# Side-chain replacements in a nanobody designed against SdhE

The surface covered by the binder was a largely helical face of SdhE, an FAD assembly factor from Alphaproteobacteria, together with an adjoining loop. The binder was a 117-residue nanobody (VHH).

Target sequence: MINYKNNLKKKILFRLIYTGTKESDILFKKYFINKIEDFNLEELNTIIQILSEFSDTEILSLLKKETINNKYDSFINKIIEK

Starting binder sequence: QVQLVESGGGLVQPGGSLRLSCAASRSDISNDPVGWYRQAPGKERESVASHLFPGAISYADSVKGRFTISRDNAKNTVYLQMNSLKPEDTAVYYCTTWDDDEEEPSWGQGTQVTVSS

Structure prediction before any mutation:
């Protein structure tokens, strides 16, 4: 059975599990993968937007606070704080 | 059990172009995420491009602006258009997808791309 929310979760996992570096694997697991069941639909859509706009390296930089994106800064801070 | 077959690799000079194809069979992949990865000898496999759905496409920094992933759902096929090729793009290129019925992603066997003068 496929529903929209579960379809979004699988696509996020697909995009994030195969990153190619240990550092991104660790942080993506910590902030996205381990929490995947706790995100609501709006949060899942925001994650999809981030994944579509940024490379793994850029996302890693945002999570480490090495760069700031004005559009997503509030959401990134929320993800980091749990 | 989706089967993926990559094609379109070959030898090309720097600055050249290639178009890779990934034909899927045994399952319709129109609604499944797809991606392209590459692996050069002695290096780790790395993500090149992913297409989660029409509004969710991402690229590695090293290929952004030069490579384009696309789908033709009528042909159950995924493409990677590679322009402005560089020697560092030399690798075996793999397509992958994750069918809703599978516990793990499926991978093709790969196609060799060699960029050399």
């Amino acid at each position: 059975m496929i529903n929209y929310k579960n379809n979004l979760k699988k696509k996020i996992l697909f995009r994030l599990i195969y990153t190619g570096t240990k550092e991104s694997d660790i942080l993506f697991k910590k902030y996205f993968i381990n929490k995947i069941e706790d995100f609501n639909l709006e949060e899942l859509n925001t994650i999809i937007q981030i994944l579509s706009e940024f490379s793994d390296t850029e996302i890693l930089s945002l999570l480490k606070k090495e760069t700031i994106n004005n559009k997503y800064d509030s959401f990134i801070n929320k993800i980091i704080e749990k | 059990q989706v089967q993926l077959v990559e094609s379109g690799g070959g030898l090309v000079q720097p600055g050249g172009s290639l178009r890779l194809s990934c034909a899927a069979s045994r399952s319709d992949i129109s609604n499944d995420p797809v991606g392209w990865y590459r692996q050069a000898p002695g290096k780790e496999r790395e993500s090149v491009a992913s297409h989660l759905f029409p509004g969710a496409i991402s690229y590695a920094d090293s290929v952004k602006g030069r490579f384009t992933i696309s789908r033709d759902n009528a042909k159950n096929t995924v493409y990677l258009q590679m322009n402005s090729l560089k020697p560092e793009d030399t690798a075996v290129y793999y397509c992958t997808t994750w069918d809703d019925d599978e516990e793990e992603p499926s991978w093709g066997q790969g196609t060799q791309v060699t960029v050399s003068s």

On the target, this face combined basic Lys10, Lys11 and Arg15 with hydrophobic Leu13, Phe14 and Ile48, and the loop contributed Tyr18. All structures and binding changes described here were predicted by computation, and none was observed experimentally.

Residues are numbered sequentially along each chain, without an antibody numbering scheme. Replaced residues always belong to the binder, and their contact partners to the target. Each step was compared with the baseline, the best design up to that point.

## 1. P33E, G35E and I57T

In this binder, P33E, G35E and I57T together were predicted to reduce binding sharply. In CDR1, Pro33 had packed against target Lys11 and Phe14, while Gly35 had only grazed Phe14. Ile57 in CDR2 had made marginal contact with target Ser52. The variant could not be placed reliably on the target. Carboxylates beside an aromatic ring may have been costly to bury, but no replacement was tested alone. The starting design remained the baseline.

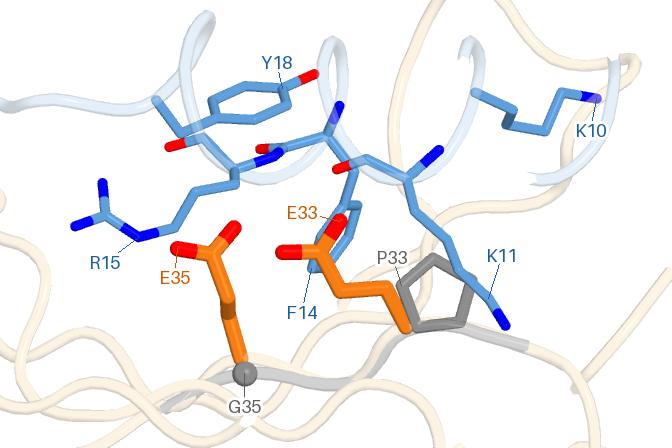
P33E and G35E are laid onto the earlier design's pose near target Lys11, Phe14 and Arg15, with old side chains in gray, new ones in orange and target residues in blue. Throughout, dashed lines are the polar contacts of just the one model drawn; the text counts only contacts that most of the models share.

## 2. S58L

S58L in CDR2 registered as a predicted regression from the baseline. Ser58 had formed a hydrogen bond with target Arg15, which a leucine side chain cannot do. Losing that bond may have mattered in this background, although the variant's position was too uncertain to show it. Serine was retained.

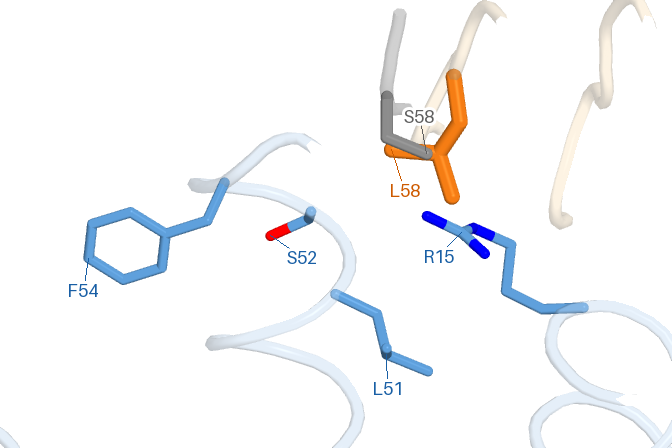
S58L is shown with target Arg15, Leu51, Ser52 and Phe54.

## 3. T96L

The T96L variant's predicted affinity seemed about the same as the baseline's. Threonine and leucine at this CDR3 position both packed against target Phe14, so the larger, more hydrophobic side chain apparently added little. The backbone hydrogen bond from binder Leu52 to target Lys11 disappeared without evident cost. The replacement was not carried forward.

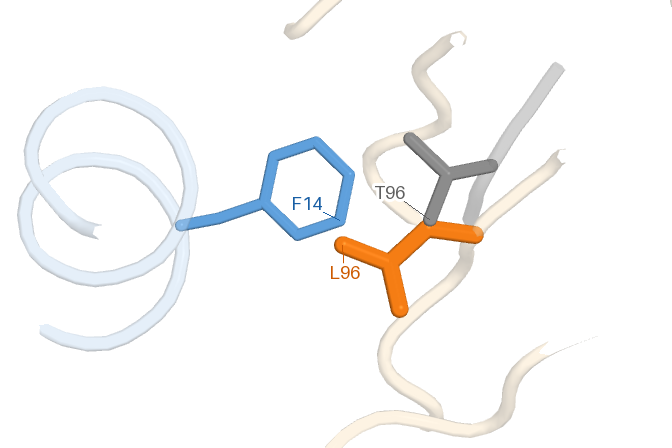
T96L is shown beside target Phe14.

## 4. P33V, V34L and T96W

The variant combining P33V, V34L and T96W probably bound far less strongly, according to the prediction. All three positions lay near target Phe14: Pro33 and Thr96 had packed against it, and Val34 had touched it lightly. No dependable binding geometry emerged. Added bulk around one ring, particularly from tryptophan, could have caused crowding, but the individual effects were not separable. The baseline was unchanged.

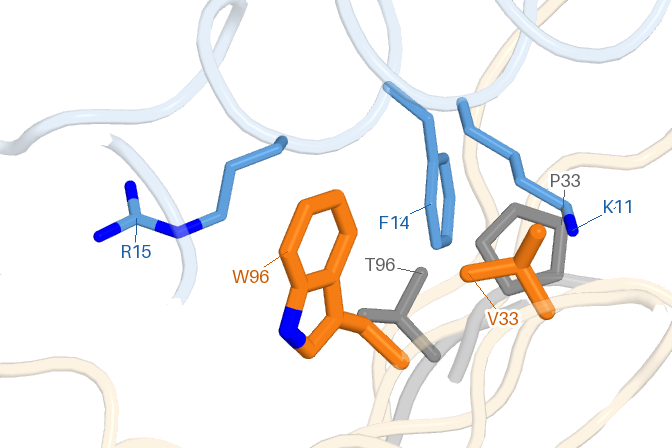
P33V and T96W are shown with target Lys11, Phe14 and Arg15.

## 5. F53S

With F53S, the computed affinity stayed roughly where it was. Phe53 in CDR2 had rested against target Lys11 and Ile48, whereas the small, polar serine only brushed Lys11. The ring's packing therefore appeared dispensable in this background. With no gain, phenylalanine was kept.

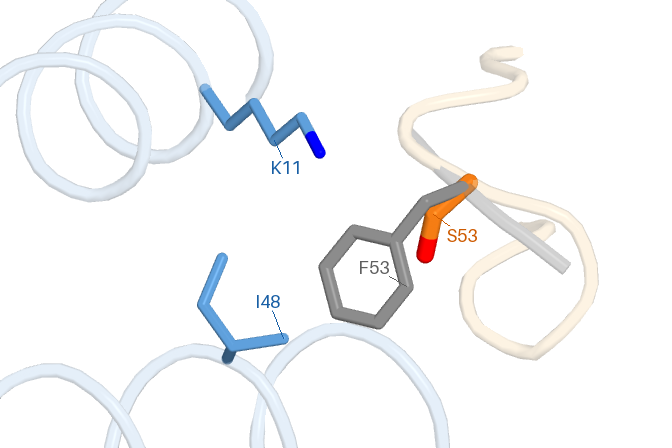
F53S is shown with target Lys11 and Ile48.

## 6. P33G, D99Q and P105V

For P33G, D99Q and P105V, modelled binding deteriorated greatly. Pro33 had packed against target Lys11 and Phe14. In CDR3, Asp99 had grazed target Lys10, and Pro105 had lain against Tyr18. The new contacts could not be assigned with confidence. Proline restricts the backbone, so removing two may have loosened the loops as well as disturbing their packing, though D99Q could also have contributed. All three were discarded.

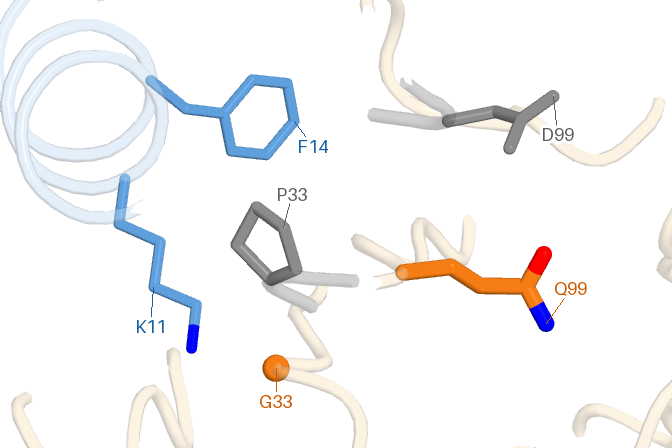
P33G and D99Q are shown with target Lys11 and Phe14.

## 7. F53I

In this binder, F53I reduced predicted binding. No reliable complex was obtained to show whether isoleucine took over the contacts of Phe53 with target Lys11 and Ile48. Since serine had been tolerated, loss of the ring alone was an unlikely cause. Isoleucine branches close to the backbone and may have fitted this loop poorly. The baseline stood.

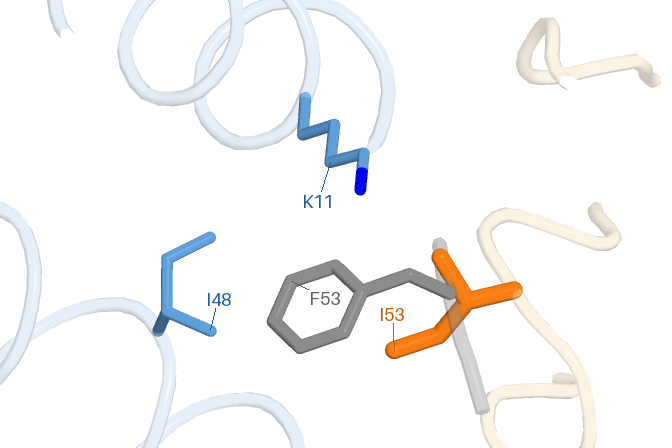
F53I is shown with target Lys11 and Ile48.

## 8. D100Q

D100Q in CDR3 gave essentially no predicted change from the baseline. Asp100 had made a backbone hydrogen bond with target Lys10, which glutamine scarcely reached. Binder Leu52 also lost its hydrogen bond and packing with target Lys11. The contacts did not explain why these losses cost so little, but the negative charge at position 100 seemed unnecessary. Aspartate was retained.

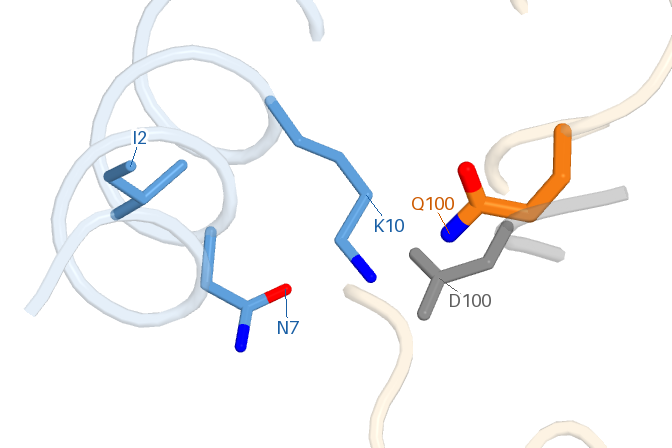
D100Q is shown with target Ile2, Asn7 and Lys10.

## 9. P33I, A56L and D99G

With P33I, A56L and D99G combined, predicted affinity appeared higher than the baseline's. Ile33 preserved proline's packing against target Lys11 and Phe14 and extended it to Lys10, plausibly because the hydrocarbon stems of lysines suit a nonpolar neighbor. In CDR2, Leu56 packed against target Ser52, which alanine had hardly reached. Gly99 made a backbone hydrogen bond with target Lys10 where aspartate had only grazed it, perhaps helped by glycine's flexibility.

The binder's framework also gained packing: Tyr37 with target Phe14, Arg45 with Tyr18, and Glu46 with Gly20. The backbone bond from binder Leu52 to target Lys11 was lost. No single replacement could be credited, and all three entered the new baseline.

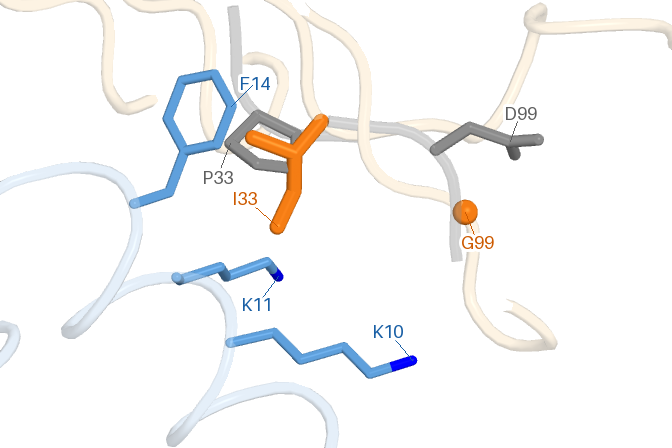
P33I and D99G are shown with target Lys10, Lys11 and Phe14.

## 10. L52A

The L52A variant was expected to bind far less strongly. In the baseline, Leu52 of CDR2 packed against both Lys11 and Phe14 of the target. Alanine's methyl group would probably leave a gap there, and the variant had no well-defined placement. Because this residue's backbone bond had been lost in earlier steps without apparent harm, its side chain seemed the important part. Leucine was kept.

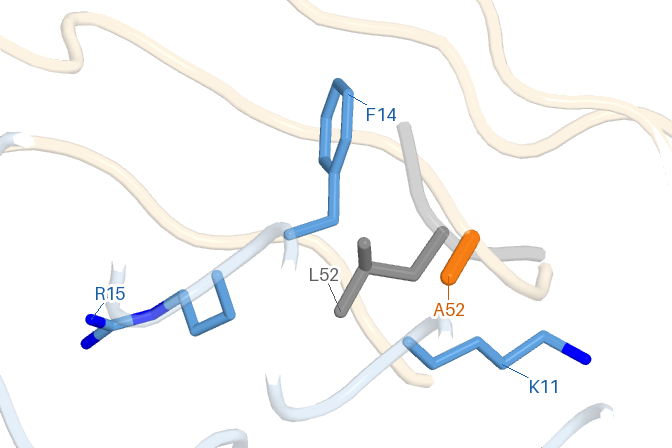
L52A is shown with target Lys11, Phe14 and Arg15.

## 11. W98L

With W98L, the predicted affinity fell. Trp98 in CDR3 had spanned target Lys10, Leu13 and Phe14, but leucine reached only Lys10 and Phe14. Binder Ile33 also lost its packing with target Lys10, and binder Gly99 its backbone bond to the same residue. The broad indole ring may thus have both covered this patch and steadied nearby contacts. The replacement was rejected.

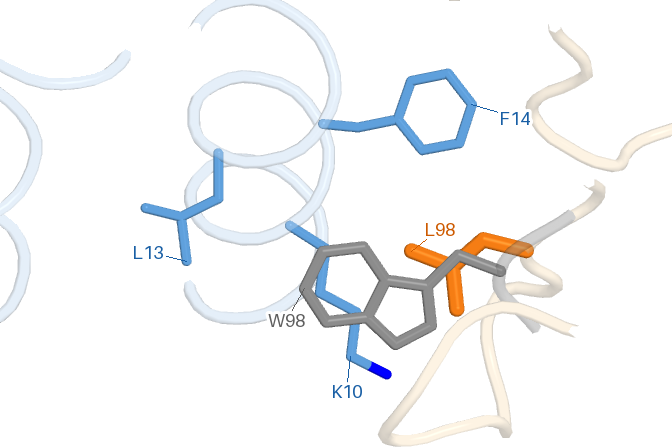
W98L is shown with target Lys10, Leu13 and Phe14.

## 12. L56N

For L56N, computed binding deteriorated relative to the baseline. Asparagine exchanged leucine's packing against target Ser52 for a hydrogen bond to it. A polar group must give up bonds to water on binding, so the new bond may not have repaid the lost nonpolar contact. Leu56 stayed in place.

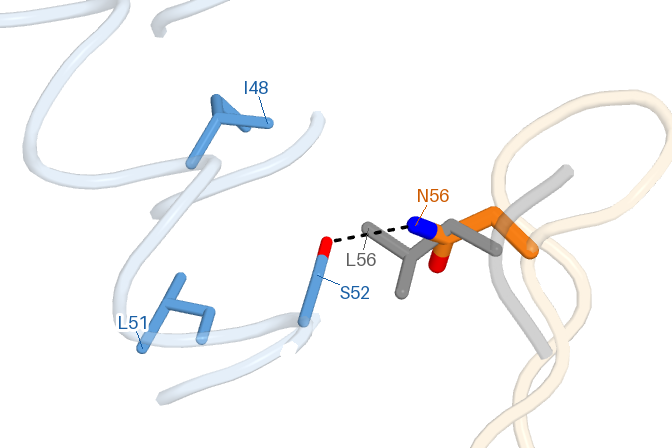
L56N is shown with target Ile48, Leu51 and Ser52.

## 13. S58L

In this binder, S58L was predicted to boost binding. Ser58 had packed against target Arg15 and hydrogen-bonded to it. Leucine gave up the bond, kept the packing and reached target Leu51, a natural hydrophobic partner. In the framework, binder Glu44 gained packing with target Gly20 and binder Glu46 with Thr19, while binder Arg45 formed a bond between its backbone and that of target Gly20. A hydrogen bond from binder Asp61 to target Thr57 was lost.

The same replacement had been unfavorable in step 2. The background now included P33I, A56L and D99G, which may have seated the binder so that leucine fitted. This variant became the baseline.

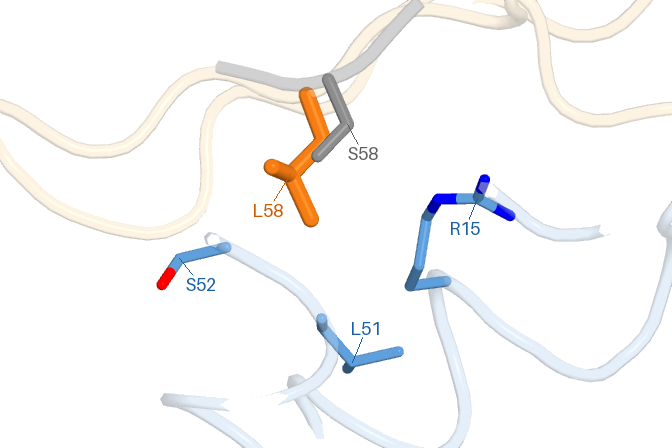
S58L is shown with target Arg15, Leu51 and Ser52.

## 14. G55D

G55D in CDR2 registered as a predicted improvement on the baseline. Neither glycine nor aspartate made a persistent contact with the target, so the contacts did not explain the gain. An effect on loop shape or a longer-range attraction to the basic target face was possible but untested. The replacement was carried forward.

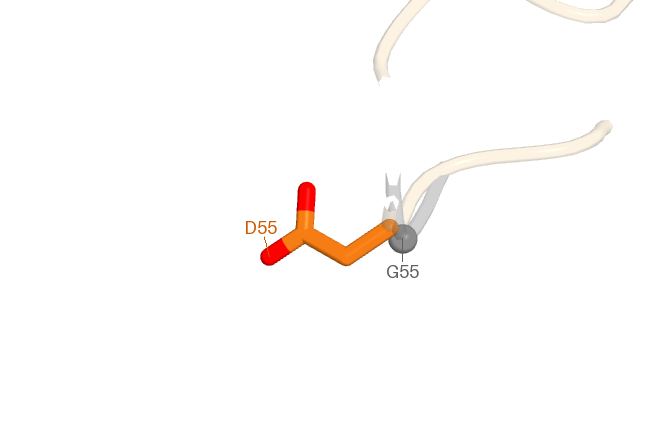
G55D is shown with no target residue close enough to be drawn.

## 15. W98M

The W98M variant's modelled affinity seemed far lower than the baseline's. Like leucine, methionine kept contact with target Lys10 and Phe14 but missed Leu13. Binder Glu46 also lost its packing against target Gly20. Both results suggested that hydrophobicity alone could not substitute for tryptophan's large, flat surface. Trp98 was retained.

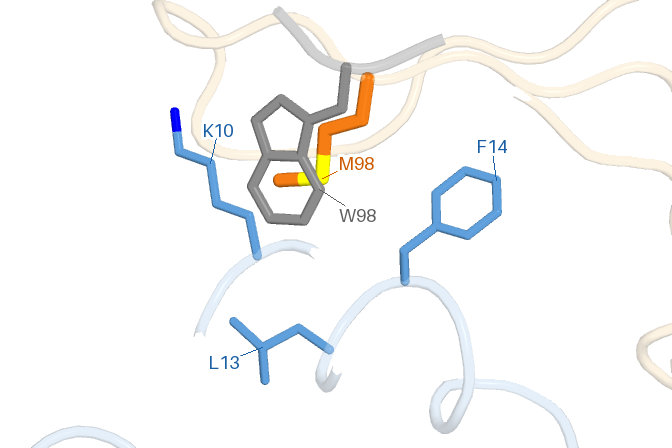
W98M is shown with target Lys10, Leu13 and Phe14.

## 16. D100S

The D100S variant was predicted to bind about as strongly as the baseline. Serine preserved the backbone hydrogen bond with target Lys10 but lost the bond that aspartate now made with Asn7. As in step 8, the side chain at this position appeared to matter little. The baseline was left as it was.

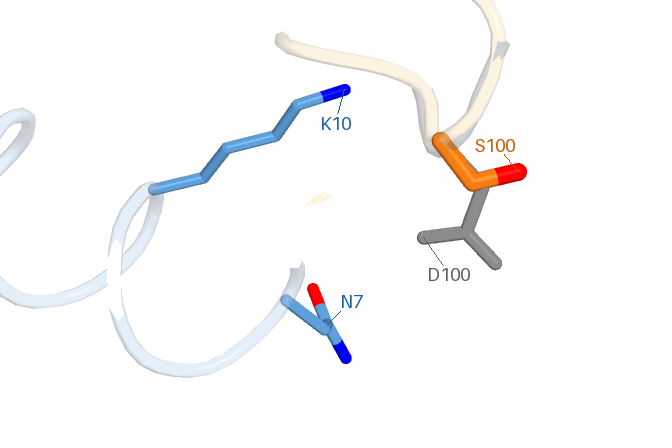
D100S is shown with target Asn7 and Lys10.

## 17. E102P

With E102P, the computed affinity fell steeply. Glu102 in CDR3 had formed a backbone hydrogen bond with target Lys10, and the variant could not be positioned with confidence. Proline lacks an amide hydrogen and constrains the backbone, so it may have distorted the loop around that lysine. Loss of the negative charge could also have contributed. Glutamate was kept.

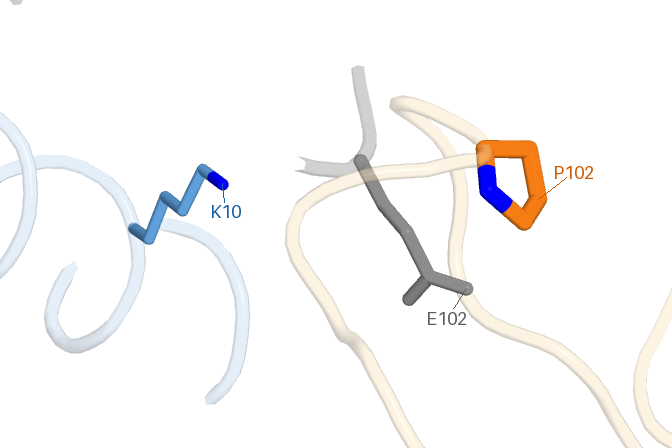
E102P is shown beside target Lys10.

## 18. L58S

For the reversion L58S, predicted binding deteriorated greatly. Serine regained its hydrogen bond to target Arg15 and still packed against it, but no longer reached Leu51. Binder Leu52 gained packing with target Phe14, and binder Asp61 again bonded to target Thr57. However, binder Glu44 lost contact with target Thr21, and the backbone bonds from binder Arg45 to target Gly20 and binder Leu52 to target Lys11 disappeared. Mirroring step 13, this suggested that Leu58 helped hold the framework against the target loop. Leucine remained.

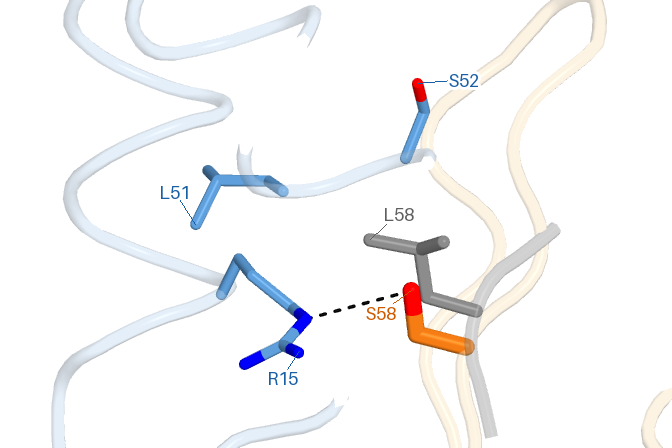
L58S is shown with target Arg15, Leu51 and Ser52.

## 19. F53Y

In this binder, F53Y lowered predicted binding. Tyrosine lost phenylalanine's packing against target Lys11 and Ile48 and made a backbone hydrogen bond with Lys11, while binder Leu52 lost its own. Given the earlier tolerance of serine, a poor fit of the hydroxyl-bearing ring seemed likelier than lost packing alone. Phe53 was retained.

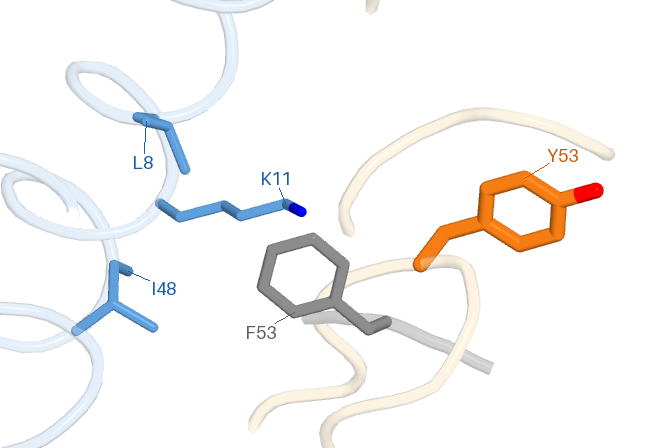
F53Y is shown with target Leu8, Lys11 and Ile48.

## Final design and the preferences of the target

The best design was that of step 14, carrying P33I, G55D, A56L, S58L and D99G. It was predicted to bind far better than the starting design, with moderate confidence in the modelled interface.

Final binder sequence: QVQLVESGGGLVQPGGSLRLSCAASRSDISNDIVGWYRQAPGKERESVASHLFPDLILYADSVKGRFTISRDNAKNTVYLQMNSLKPEDTAVYYCTTWGDDEEEPSWGQGTQVTVSS

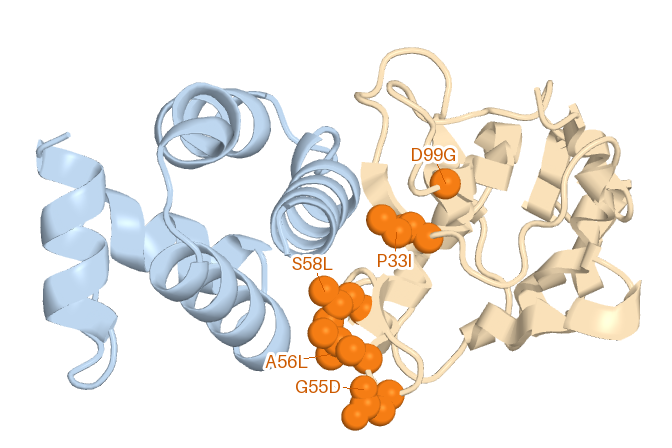
The whole final complex is shown with the target in pale blue, the binder in pale orange and the side chains that differ from the start as orange spheres.

The predictions favored nonpolar coverage of the target helix bearing Lys10, Lys11 and Phe14. This called for a broad aromatic ring at binder position 98, reaching target Leu13, and leucine's bulk at position 52. On the neighboring surface, they favored leucine at binder position 56 against target Ser52 and, once the step 9 replacements were present, at position 58 against target Arg15 and Leu51. Ile33 and Gly99 were supported only as part of a combination, and Asp55 helped for reasons that remained unclear.

The favored model also had the CDR3 backbone bonded to target Lys10 and framework residues 44 to 47 lying along the target loop from Tyr18 to Gly20. Binder position 100 tolerated other polar side chains, position 96 accepted leucine and position 53 accepted serine, all without gain. The predictions argued against smaller side chains at binder positions 52 and 98, isoleucine or tyrosine at 53, proline at 102, and trading the established leucine packing at 56 or 58 for a hydrogen bond.